# Reading a nanobody interface on a methyltransferase DNA-binding domain

The surface this nanobody covers combines helix and loop. Leucines, a valine and a histidine project from helical segments, while the loops supply a pair of tryptophans and several acidic side chains. The target is a bacterial methylated-DNA-[protein]-cysteine S-methyltransferase DNA binding domain-containing protein.

Target sequence: MNPQHAAFIAIVRTIPPGWVMSYGQVARAAGLPRHARRVGVALKQLPEGEEAPWWRVVSGEGRISARGLDGSDDLQRVLLQHEGVQFSAEGRIDLRRFAWG

Starting nanobody: QVQLVESGGGLVQAGGSLRLSCAASGFTSSIKFLAWFRRAPGKEREFVAAILNGRGLKFYTDSVKGRFTISRDHAKNTVSLQMNSLRPEDTAVYYCAAMTPYDDFDVPENYDYWGQGTRVTVSA

The two are predicted to dock like this:
């Protein structure tokens, strides 16, 4: 795993159950504030046997990815809802309430 | 359309280990979660462990974390529960279950298919 991806994954591993971070938040916390797109790449490319709570990373608008890390919005929603994260009728998470950090 | 058959139950002394297996057959491509639940005498079914079909994410109830491991063998269409450091309170009938639509994995009412159960007895 390259050093940038490792830095993003380390930040993602700090997100406790019931909380989320945006891609931009992860990038900033890793010291790479201009690289929010690369956070998504790192999560998609997470090696087999490496585990991180990728479902806790959402857009800056509080939306889950339509393509998901495994291609399923339903999975990410179920995992977040199990942890107590709430979605509006429009499918948005209130980041003022659920953002970590 | 999905059939589940558990095996591997038995009598074991506290501190011992058992490995449960669950063979899945039928229309297994629709399964989203595979799970183990257990029912102790006089109690309701409780969640033990679940594994996401495909990606292999694993979830455990707190009382078994670090002692039990759920795993899957895609080639044999089986899910297993390795139970280490067994305690008398682990005594129960263990059930394999499968969920077809995504929903909360620790709620037994969300599981569409169930095995008949295999008894595990842990003696003091």
């Amino acid at each position: 795993m390259n050093p940038q991806h490792a830095a993003f994954i380390a930040i993602v591993r700090t997100i406790p159950p019931g909380w989320v971070m945006s891609y931009g938040q992860v990038a900033r916390a890793a010291g790479l504030p201009r690289h929010a797109r690369r956070v998504g790449v790192a999560l998609k490319q997470l090696p087999e046997g490496e585990e991180a709570p990728w479902w806790r990373v959402v857009s800056g608008e509080g939306r889950i990815s339509a393509r998901g890390l495994d291609g399923s919005d339903d999975l990410q929603r179920v995992l977040l809802q199990h942890e107590g994260v709430q979605f509006s009728a429009e499918g948005r998470i209130d980041l003022r309430r659920f953002a970590w950090g | 359309q999905v059939q589940l058959v558990e095996s591997g139950g038995g009598l074991v002394q506290a501190g011992g280990s058992l490995r449960l297996s669950c063979a899945a057959s039928g229309f297994t491509s629709s399964i989203k979660f595979l799970a183990w639940f257990r029912r102790a005498p006089g109690k309701e079914r409780e969640f033990v462990a679940a594994i996401l079909n495909g990606r292999g994410l694993k979830f455990y109830t707190d009382s078994v974390k670090g002692r039990f491991t759920i795993s899957r063998d895609h080639a044999k269409n089986t899910v297993s529960l390795q139970m280490n450091s067994l305690r008398p309170e682990d005594t129960a009938v263990y059930y394999c279950a499968a969920m077809t639509p995504y929903d909360d994995f620790d709620v037994p009412e969300n599981y569409d298919y169930w095995g008949q159960g295999t008894r595990v007895t842990v003696s003091a």

All structures and binding outcomes here are computed, and none is measured. Each variant makes one mutation in the reference, the best nanobody so far. Residues are numbered sequentially along each chain, not by an antibody scheme.

## Arginine in place of Phe59

What happens when this CDR2 ring gives way to a charged chain?

Result: Arginine in place of Phe59 is disfavored by the calculation. The phenylalanine rests against target Leu79, whereas the variant has no reliable predicted pose. A charged group is probably a poor partner for that nonpolar leucine.

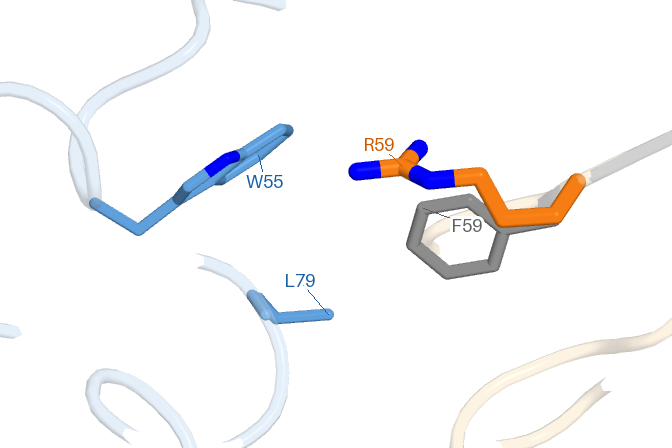
Arginine (orange) in place of Phe59 (gray), overlaid on the reference pose, with target Trp55 and Leu79 in blue. In every panel, a dashed line is a polar contact in that particular model; a bond that most other predictions lack is treated as absent in the text.

## Arginine in place of Leu57

How does arginine fare two residues earlier?

Result: Computed binding goes down with arginine in place of Leu57. Leucine lies against target Trp55, and the variant cannot be placed with confidence. Although arginine can stack on tryptophan, this spot seems to prefer a compact hydrocarbon.

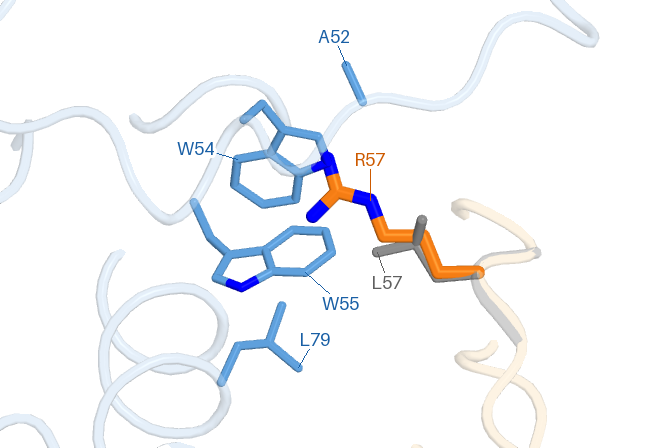
Arginine in place of Leu57, overlaid on the reference pose, with target Trp54, Trp55 and Leu79.

## Valine in place of Phe59

What if position 59 stays nonpolar but shrinks?

Result: The calculation disfavors valine in place of Phe59. No dependable pose emerges, but the short, branched valine may lack the reach that brings phenylalanine to target Leu79.

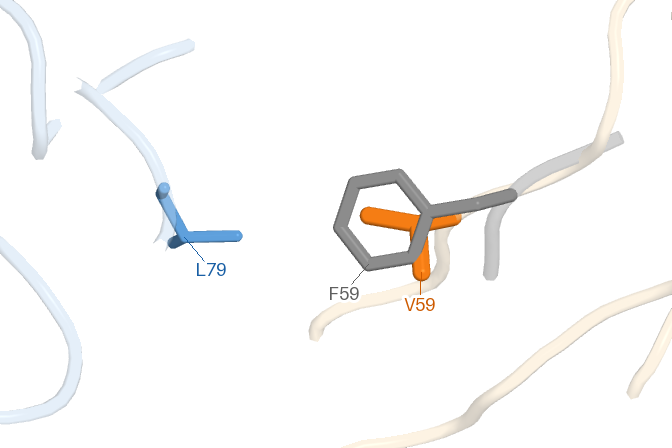
Valine in place of Phe59, with target Leu79.

## Threonine in place of Phe105

How does a small polar residue compare with this CDR3 ring?

Result: Threonine in place of Phe105 lowers computed binding. Phenylalanine meets target His82, while the variant's placement is uncertain. Threonine presumably offers too little surface to stand in for a broad ring.

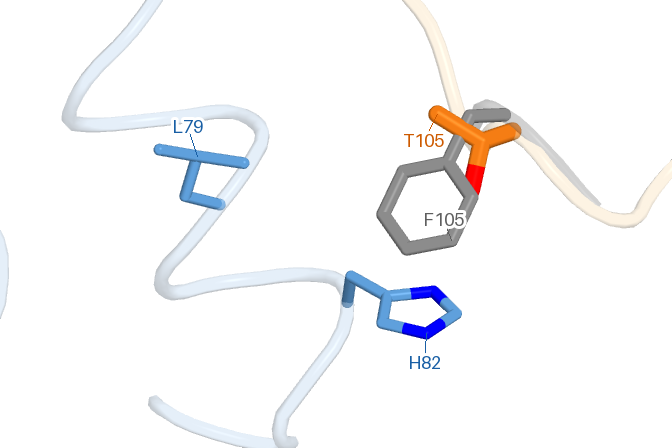
Threonine in place of Phe105, overlaid on the reference pose, with target Leu79 and His82.

## Asparagine in place of Leu52

What does a polar side chain of similar size do here in CDR2?

Result: Computed binding goes up with asparagine in place of Leu52, and this variant becomes the reference. Both residues touch target Leu75. The difference appears in CDR3, where binder Asp104 now lies against target His82 and hydrogen-bonds to it. The benefit may therefore be indirect, arising from how the loops settle.

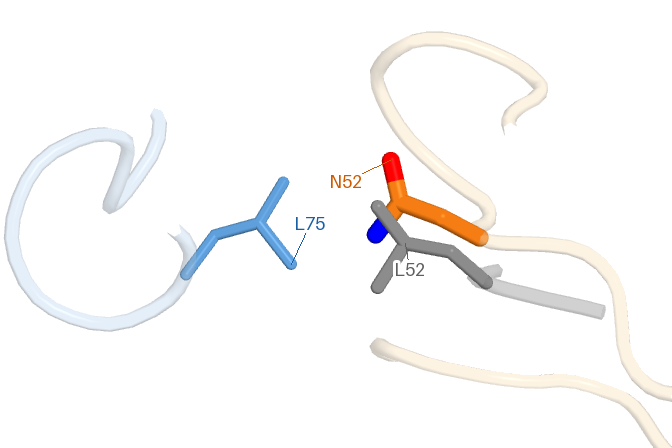
Asparagine in place of Leu52, with target Leu75.

## Phenylalanine in place of Leu57

Does an aromatic ring suit the target's tryptophans?

Result: Phenylalanine in place of Leu57 is strongly disfavored by the calculation. In the current reference, leucine contacts both Trp54 and Trp55 of the target. The variant yields no trustworthy pose, perhaps because a larger, flat ring cannot fit where the branched leucine does.

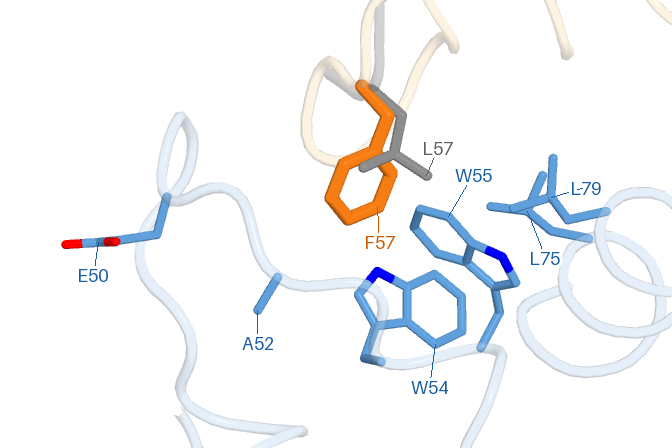
Phenylalanine in place of Leu57, overlaid on the reference pose, with target residues including Trp54 and Trp55.

## Methionine in place of Tyr102

What follows from trading this CDR3 ring for a flexible chain?

Result: Methionine in place of Tyr102 is favored by the calculation and joins Asn52 in the reference. Tyrosine sits against target Asp74 and Leu75. Methionine keeps both contacts and adds target Val78, a turn further along the helix. Its pliable, nonpolar chain plausibly follows that surface more closely than a rigid ring.

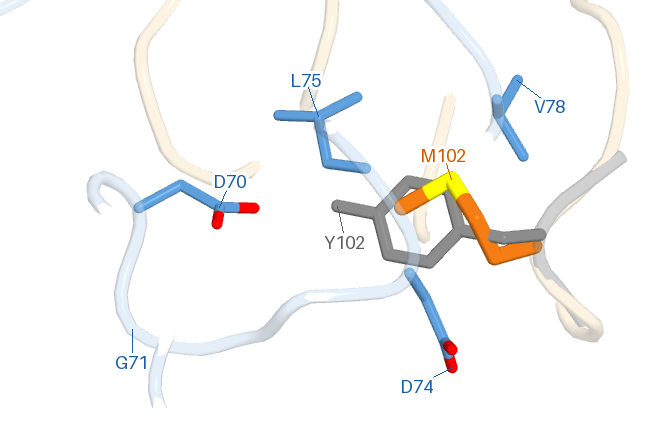
Methionine in place of Tyr102, with target Asp74, Leu75 and Val78.

## Tyrosine in place of Phe59

What difference does one added hydroxyl make?

Result: Computed binding drops sharply with tyrosine in place of Phe59. Phenylalanine contacts target Leu79, but the variant has no convincing placement. The hydroxyl may crowd the interface or be buried without a hydrogen-bond partner. Together with arginine and valine, this suggests that both size and nonpolar character matter.

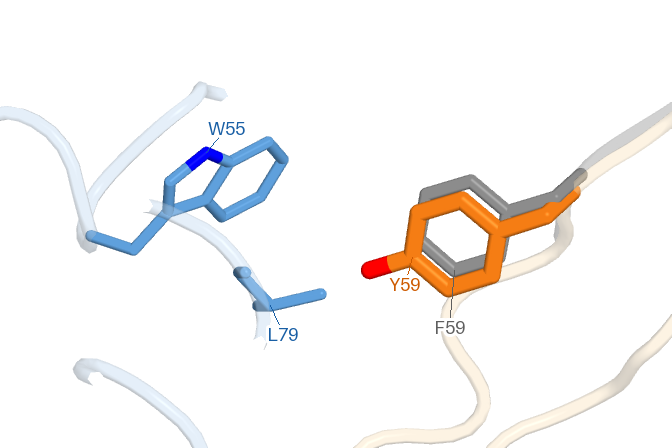
Tyrosine in place of Phe59, with target Trp55 and Leu79.

## Asparagine in place of Arg55

How does a short, neutral amide serve at this CDR2 position?

Result: The calculation strongly disfavors asparagine in place of Arg55. Arginine lies against target Trp54 and Asp70 and hydrogen-bonds to the backbone of target Leu69, while its own backbone bonds with that of target Gly49. The variant's pose is unresolved, but asparagine is probably too short to span these loop residues.

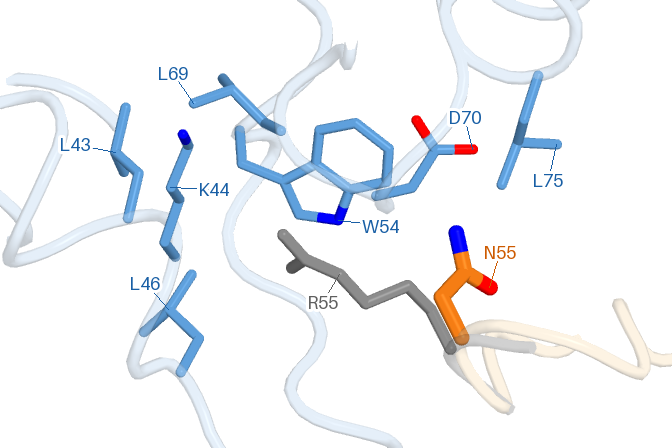
Asparagine in place of Arg55, overlaid on the reference pose, with target Trp54, Leu69 and Asp70.

## Tryptophan in place of Asn52

What does the largest side chain do at position 52?

Result: Tryptophan in place of Asn52 brings computed binding down. Contact with target Leu75 persists, but the neighbors rearrange. Binder Arg55 gains a hydrogen bond to the backbone of target Leu46, binder Asp106 gains one to target His82, and binder Phe59 reaches target Trp55. Meanwhile, Arg55 loses its backbone bond to target Gly49, and both it and binder Leu57 leave target Trp54. The new contacts apparently do not repay those losses.

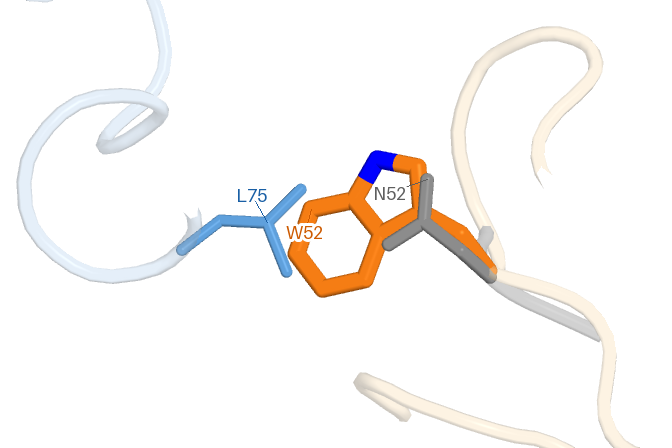
Tryptophan in place of Asn52, with target Leu75.

## Glycine in place of Arg55

What if position 55 has no side chain at all?

Result: With glycine in place of Arg55, computed binding falls steeply. No reliable complex is predicted. Glycine could in principle keep the backbone bond to target Gly49, so the loss likely reflects arginine's reach toward target Trp54, Leu69 and Asp70, or a loop made too flexible.

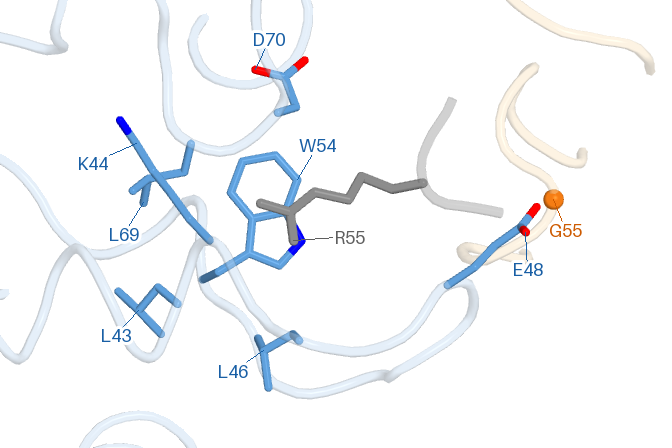
Glycine in place of Arg55, overlaid on the reference pose, with target Trp54, Leu69 and Asp70.

## Serine in place of Asp104

How does a hydroxyl compare with this CDR3 carboxylate?

Result: Serine in place of Asp104 is disfavored by the calculation. Aspartate touches and hydrogen-bonds to target His82, whereas serine only grazes target Val78. Binder Met102 also loses its contact with that valine, suggesting that the aspartate helps hold the surrounding loop against the helix.

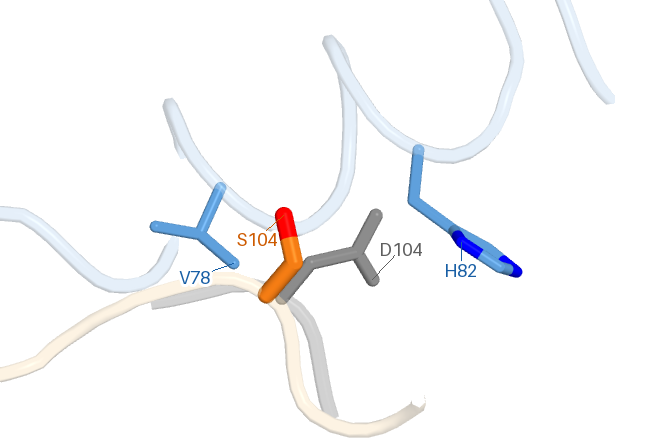
Serine in place of Asp104, with target Val78 and His82.

## Tyrosine in place of Phe105

What comes of a ring hydroxyl near the target's histidine?

Result: Computed binding goes far down with tyrosine in place of Phe105. The reference phenylalanine covers target Leu79 and His82. Tyrosine could hydrogen-bond to a histidine, but the variant gives no credible pose. There may be no room for a polar tip on this ring.

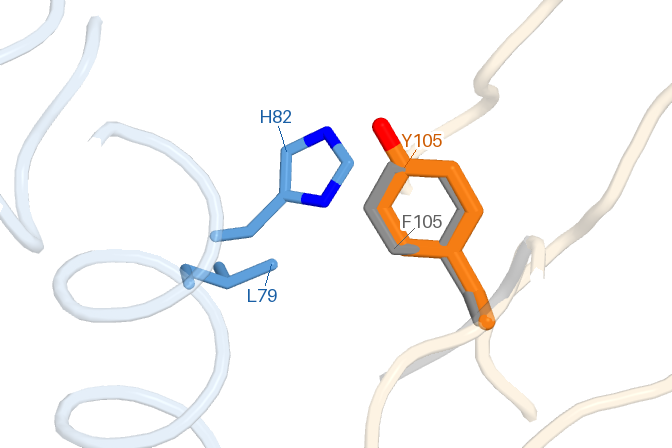
Tyrosine in place of Phe105, overlaid on the reference pose, with target Leu79 and His82.

## Arginine in place of Asp103

What happens when a CDR3 charge is reversed?

Result: Arginine in place of Asp103 raises computed binding and is carried forward with Asn52 and Met102. Either residue merely brushes target Val78, although binder Arg55 gains contact with target Leu75. The local contacts do not explain the improvement. One possibility is that a positive charge better suits a site bearing several acidic residues.

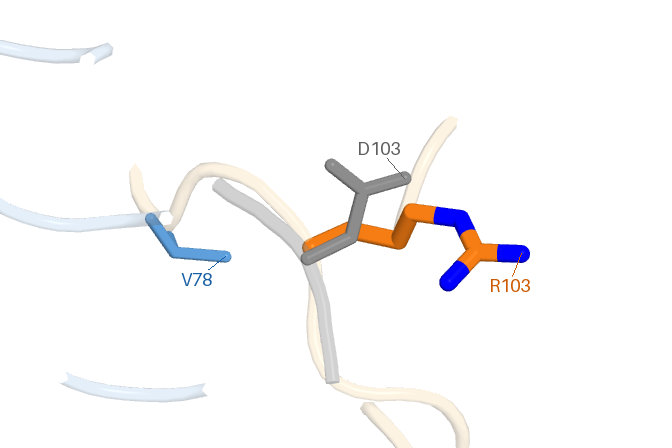
Arginine in place of Asp103, with target Val78.

## Arginine in place of Leu57, in the updated reference

How does this mutation behave alongside Asn52, Met102 and Arg103?

Result: Arginine in place of Leu57 is heavily disfavored by the calculation. It keeps contact with target Trp55 but gives up target Trp54. Binder Arg55 also parts from target Trp54 and Leu75 and loses its backbone bond to target Gly49. Leucine thus appears to support its neighbor's contacts as well as making its own.

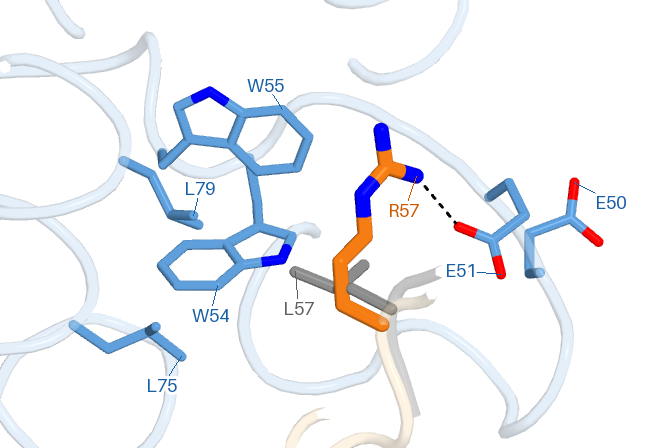
Arginine in place of Leu57, with target Trp54, Trp55 and Leu75.

## Valine in place of Arg55

Does a branched hydrocarbon suit position 55?

Result: Computed binding declines with valine in place of Arg55. Arginine's hydrogen bonds to target Gly49 and Leu69 and its packing against target Trp54 and Leu75 give way to a glancing touch on Leu75. A salt bridge between binder framework Arg72 and target Glu48 also disappears. Like asparagine and glycine, valine seems to lack the necessary reach.

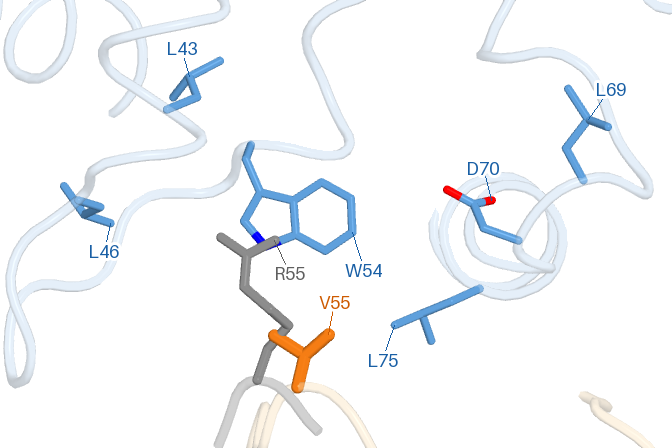
Valine in place of Arg55, with target Trp54, Leu69 and Leu75.

## Leucine in place of Phe105

What if position 105 is nonpolar without being aromatic?

Result: Leucine in place of Phe105 sends computed binding sharply down. The variant cannot be positioned with any certainty. Taken with threonine and tyrosine, this implies that target Leu79 and His82 are best matched by a flat ring with no polar substituent.

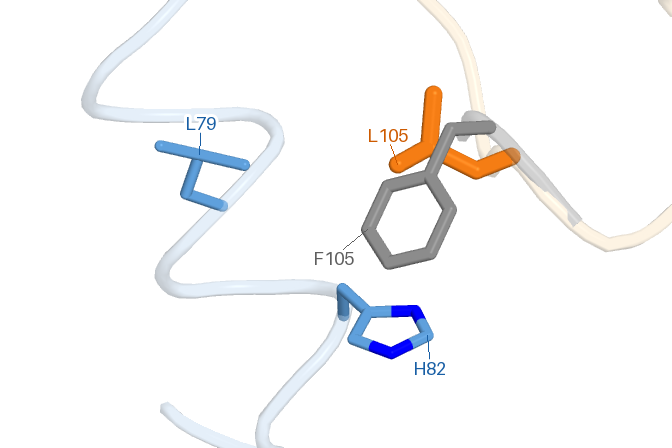
Leucine in place of Phe105, overlaid on the reference pose, with target Leu79 and His82.

## Threonine in place of Arg103

How does a small, neutral residue fare at position 103?

Result: The calculation disfavors threonine in place of Arg103 by a wide margin. Both only skim target Val78. Elsewhere, binder Asp104 loses its hydrogen bond and packing with target His82, and binder Arg72 loses its salt bridge to target Glu48. Threonine branches close to the backbone and may reshape the loop, so more than charge could be involved.

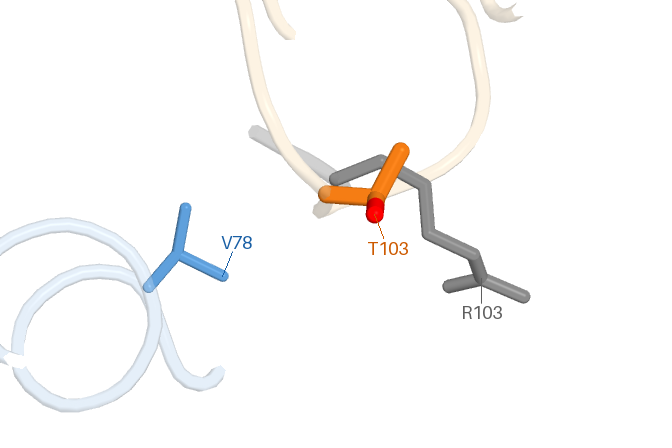
Threonine in place of Arg103, with target Val78.

## Glutamate in place of Asp104

What happens when the same charge sits one carbon further out?

Result: Glutamate in place of Asp104 causes a large fall in computed binding. Aspartate's hydrogen bond to target His82 is gone, and glutamate makes only faint contact with target Val78, Gln81 and His82. As with serine, the likely problem is the absence of a carboxylate at a suitable distance from the histidine.

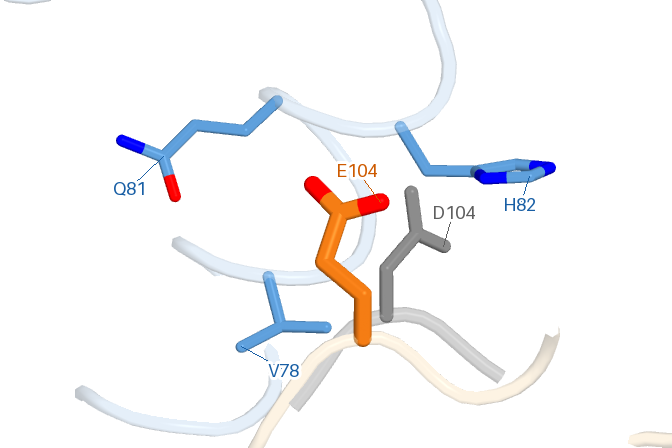
Glutamate in place of Asp104, with target Val78, Gln81 and His82.

## Asn52, Met102 and Arg103 together

The best design of the series carries asparagine in place of Leu52, methionine in place of Tyr102 and arginine in place of Asp103. The calculation favors it greatly over the start, and its predicted interface is moderately confident.

Final nanobody: QVQLVESGGGLVQAGGSLRLSCAASGFTSSIKFLAWFRRAPGKEREFVAAINNGRGLKFYTDSVKGRFTISRDHAKNTVSLQMNSLRPEDTAVYYCAAMTPMRDFDVPENYDYWGQGTRVTVSA

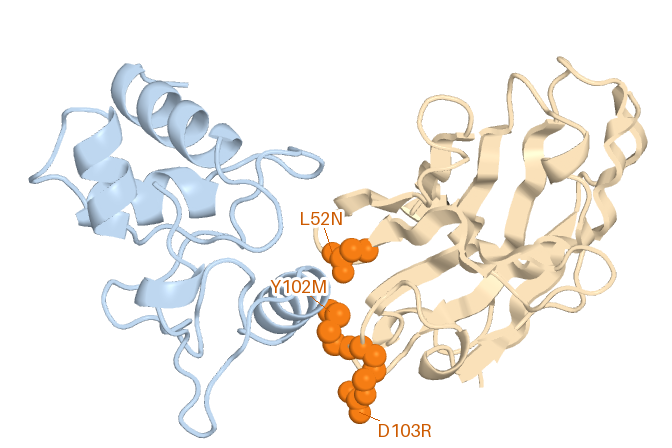
The final complex, with the target in pale blue, the binder in pale orange, and binder Asn52, Met102 and Arg103 as orange spheres.

## What this target wants from a binder

Along the target's helix, the predictions favor closely fitted nonpolar side chains. Binder Phe59 and Phe105 share target Leu79, with Phe105 also meeting target His82, and the flexible binder Met102 spans target Asp74, Leu75 and Val78. Target Leu75 also touches binder Phe33 in CDR1, which is untested, and binder position 52, where asparagine is preferred to leucine or tryptophan. Aspartate at binder position 104 supplies the hydrogen bond to target His82.

At the target's loops, they favor leucine at binder position 57 against the tryptophan pair and a long arginine at 55 that combines packing with hydrogen bonds to the target's backbone. Binder Arg72, also untested, adds a salt bridge to target Glu48. Arginine is preferred at binder position 103 too, despite having little direct contact.

By these predictions, the binder mutations to avoid are those that shorten Arg55, put arginine or a ring at 57, remove or hydroxylate the rings at 59 and 105, place threonine at 103, or change the length of Asp104. Even an extra hydroxyl or methylene can cost much of the computed binding.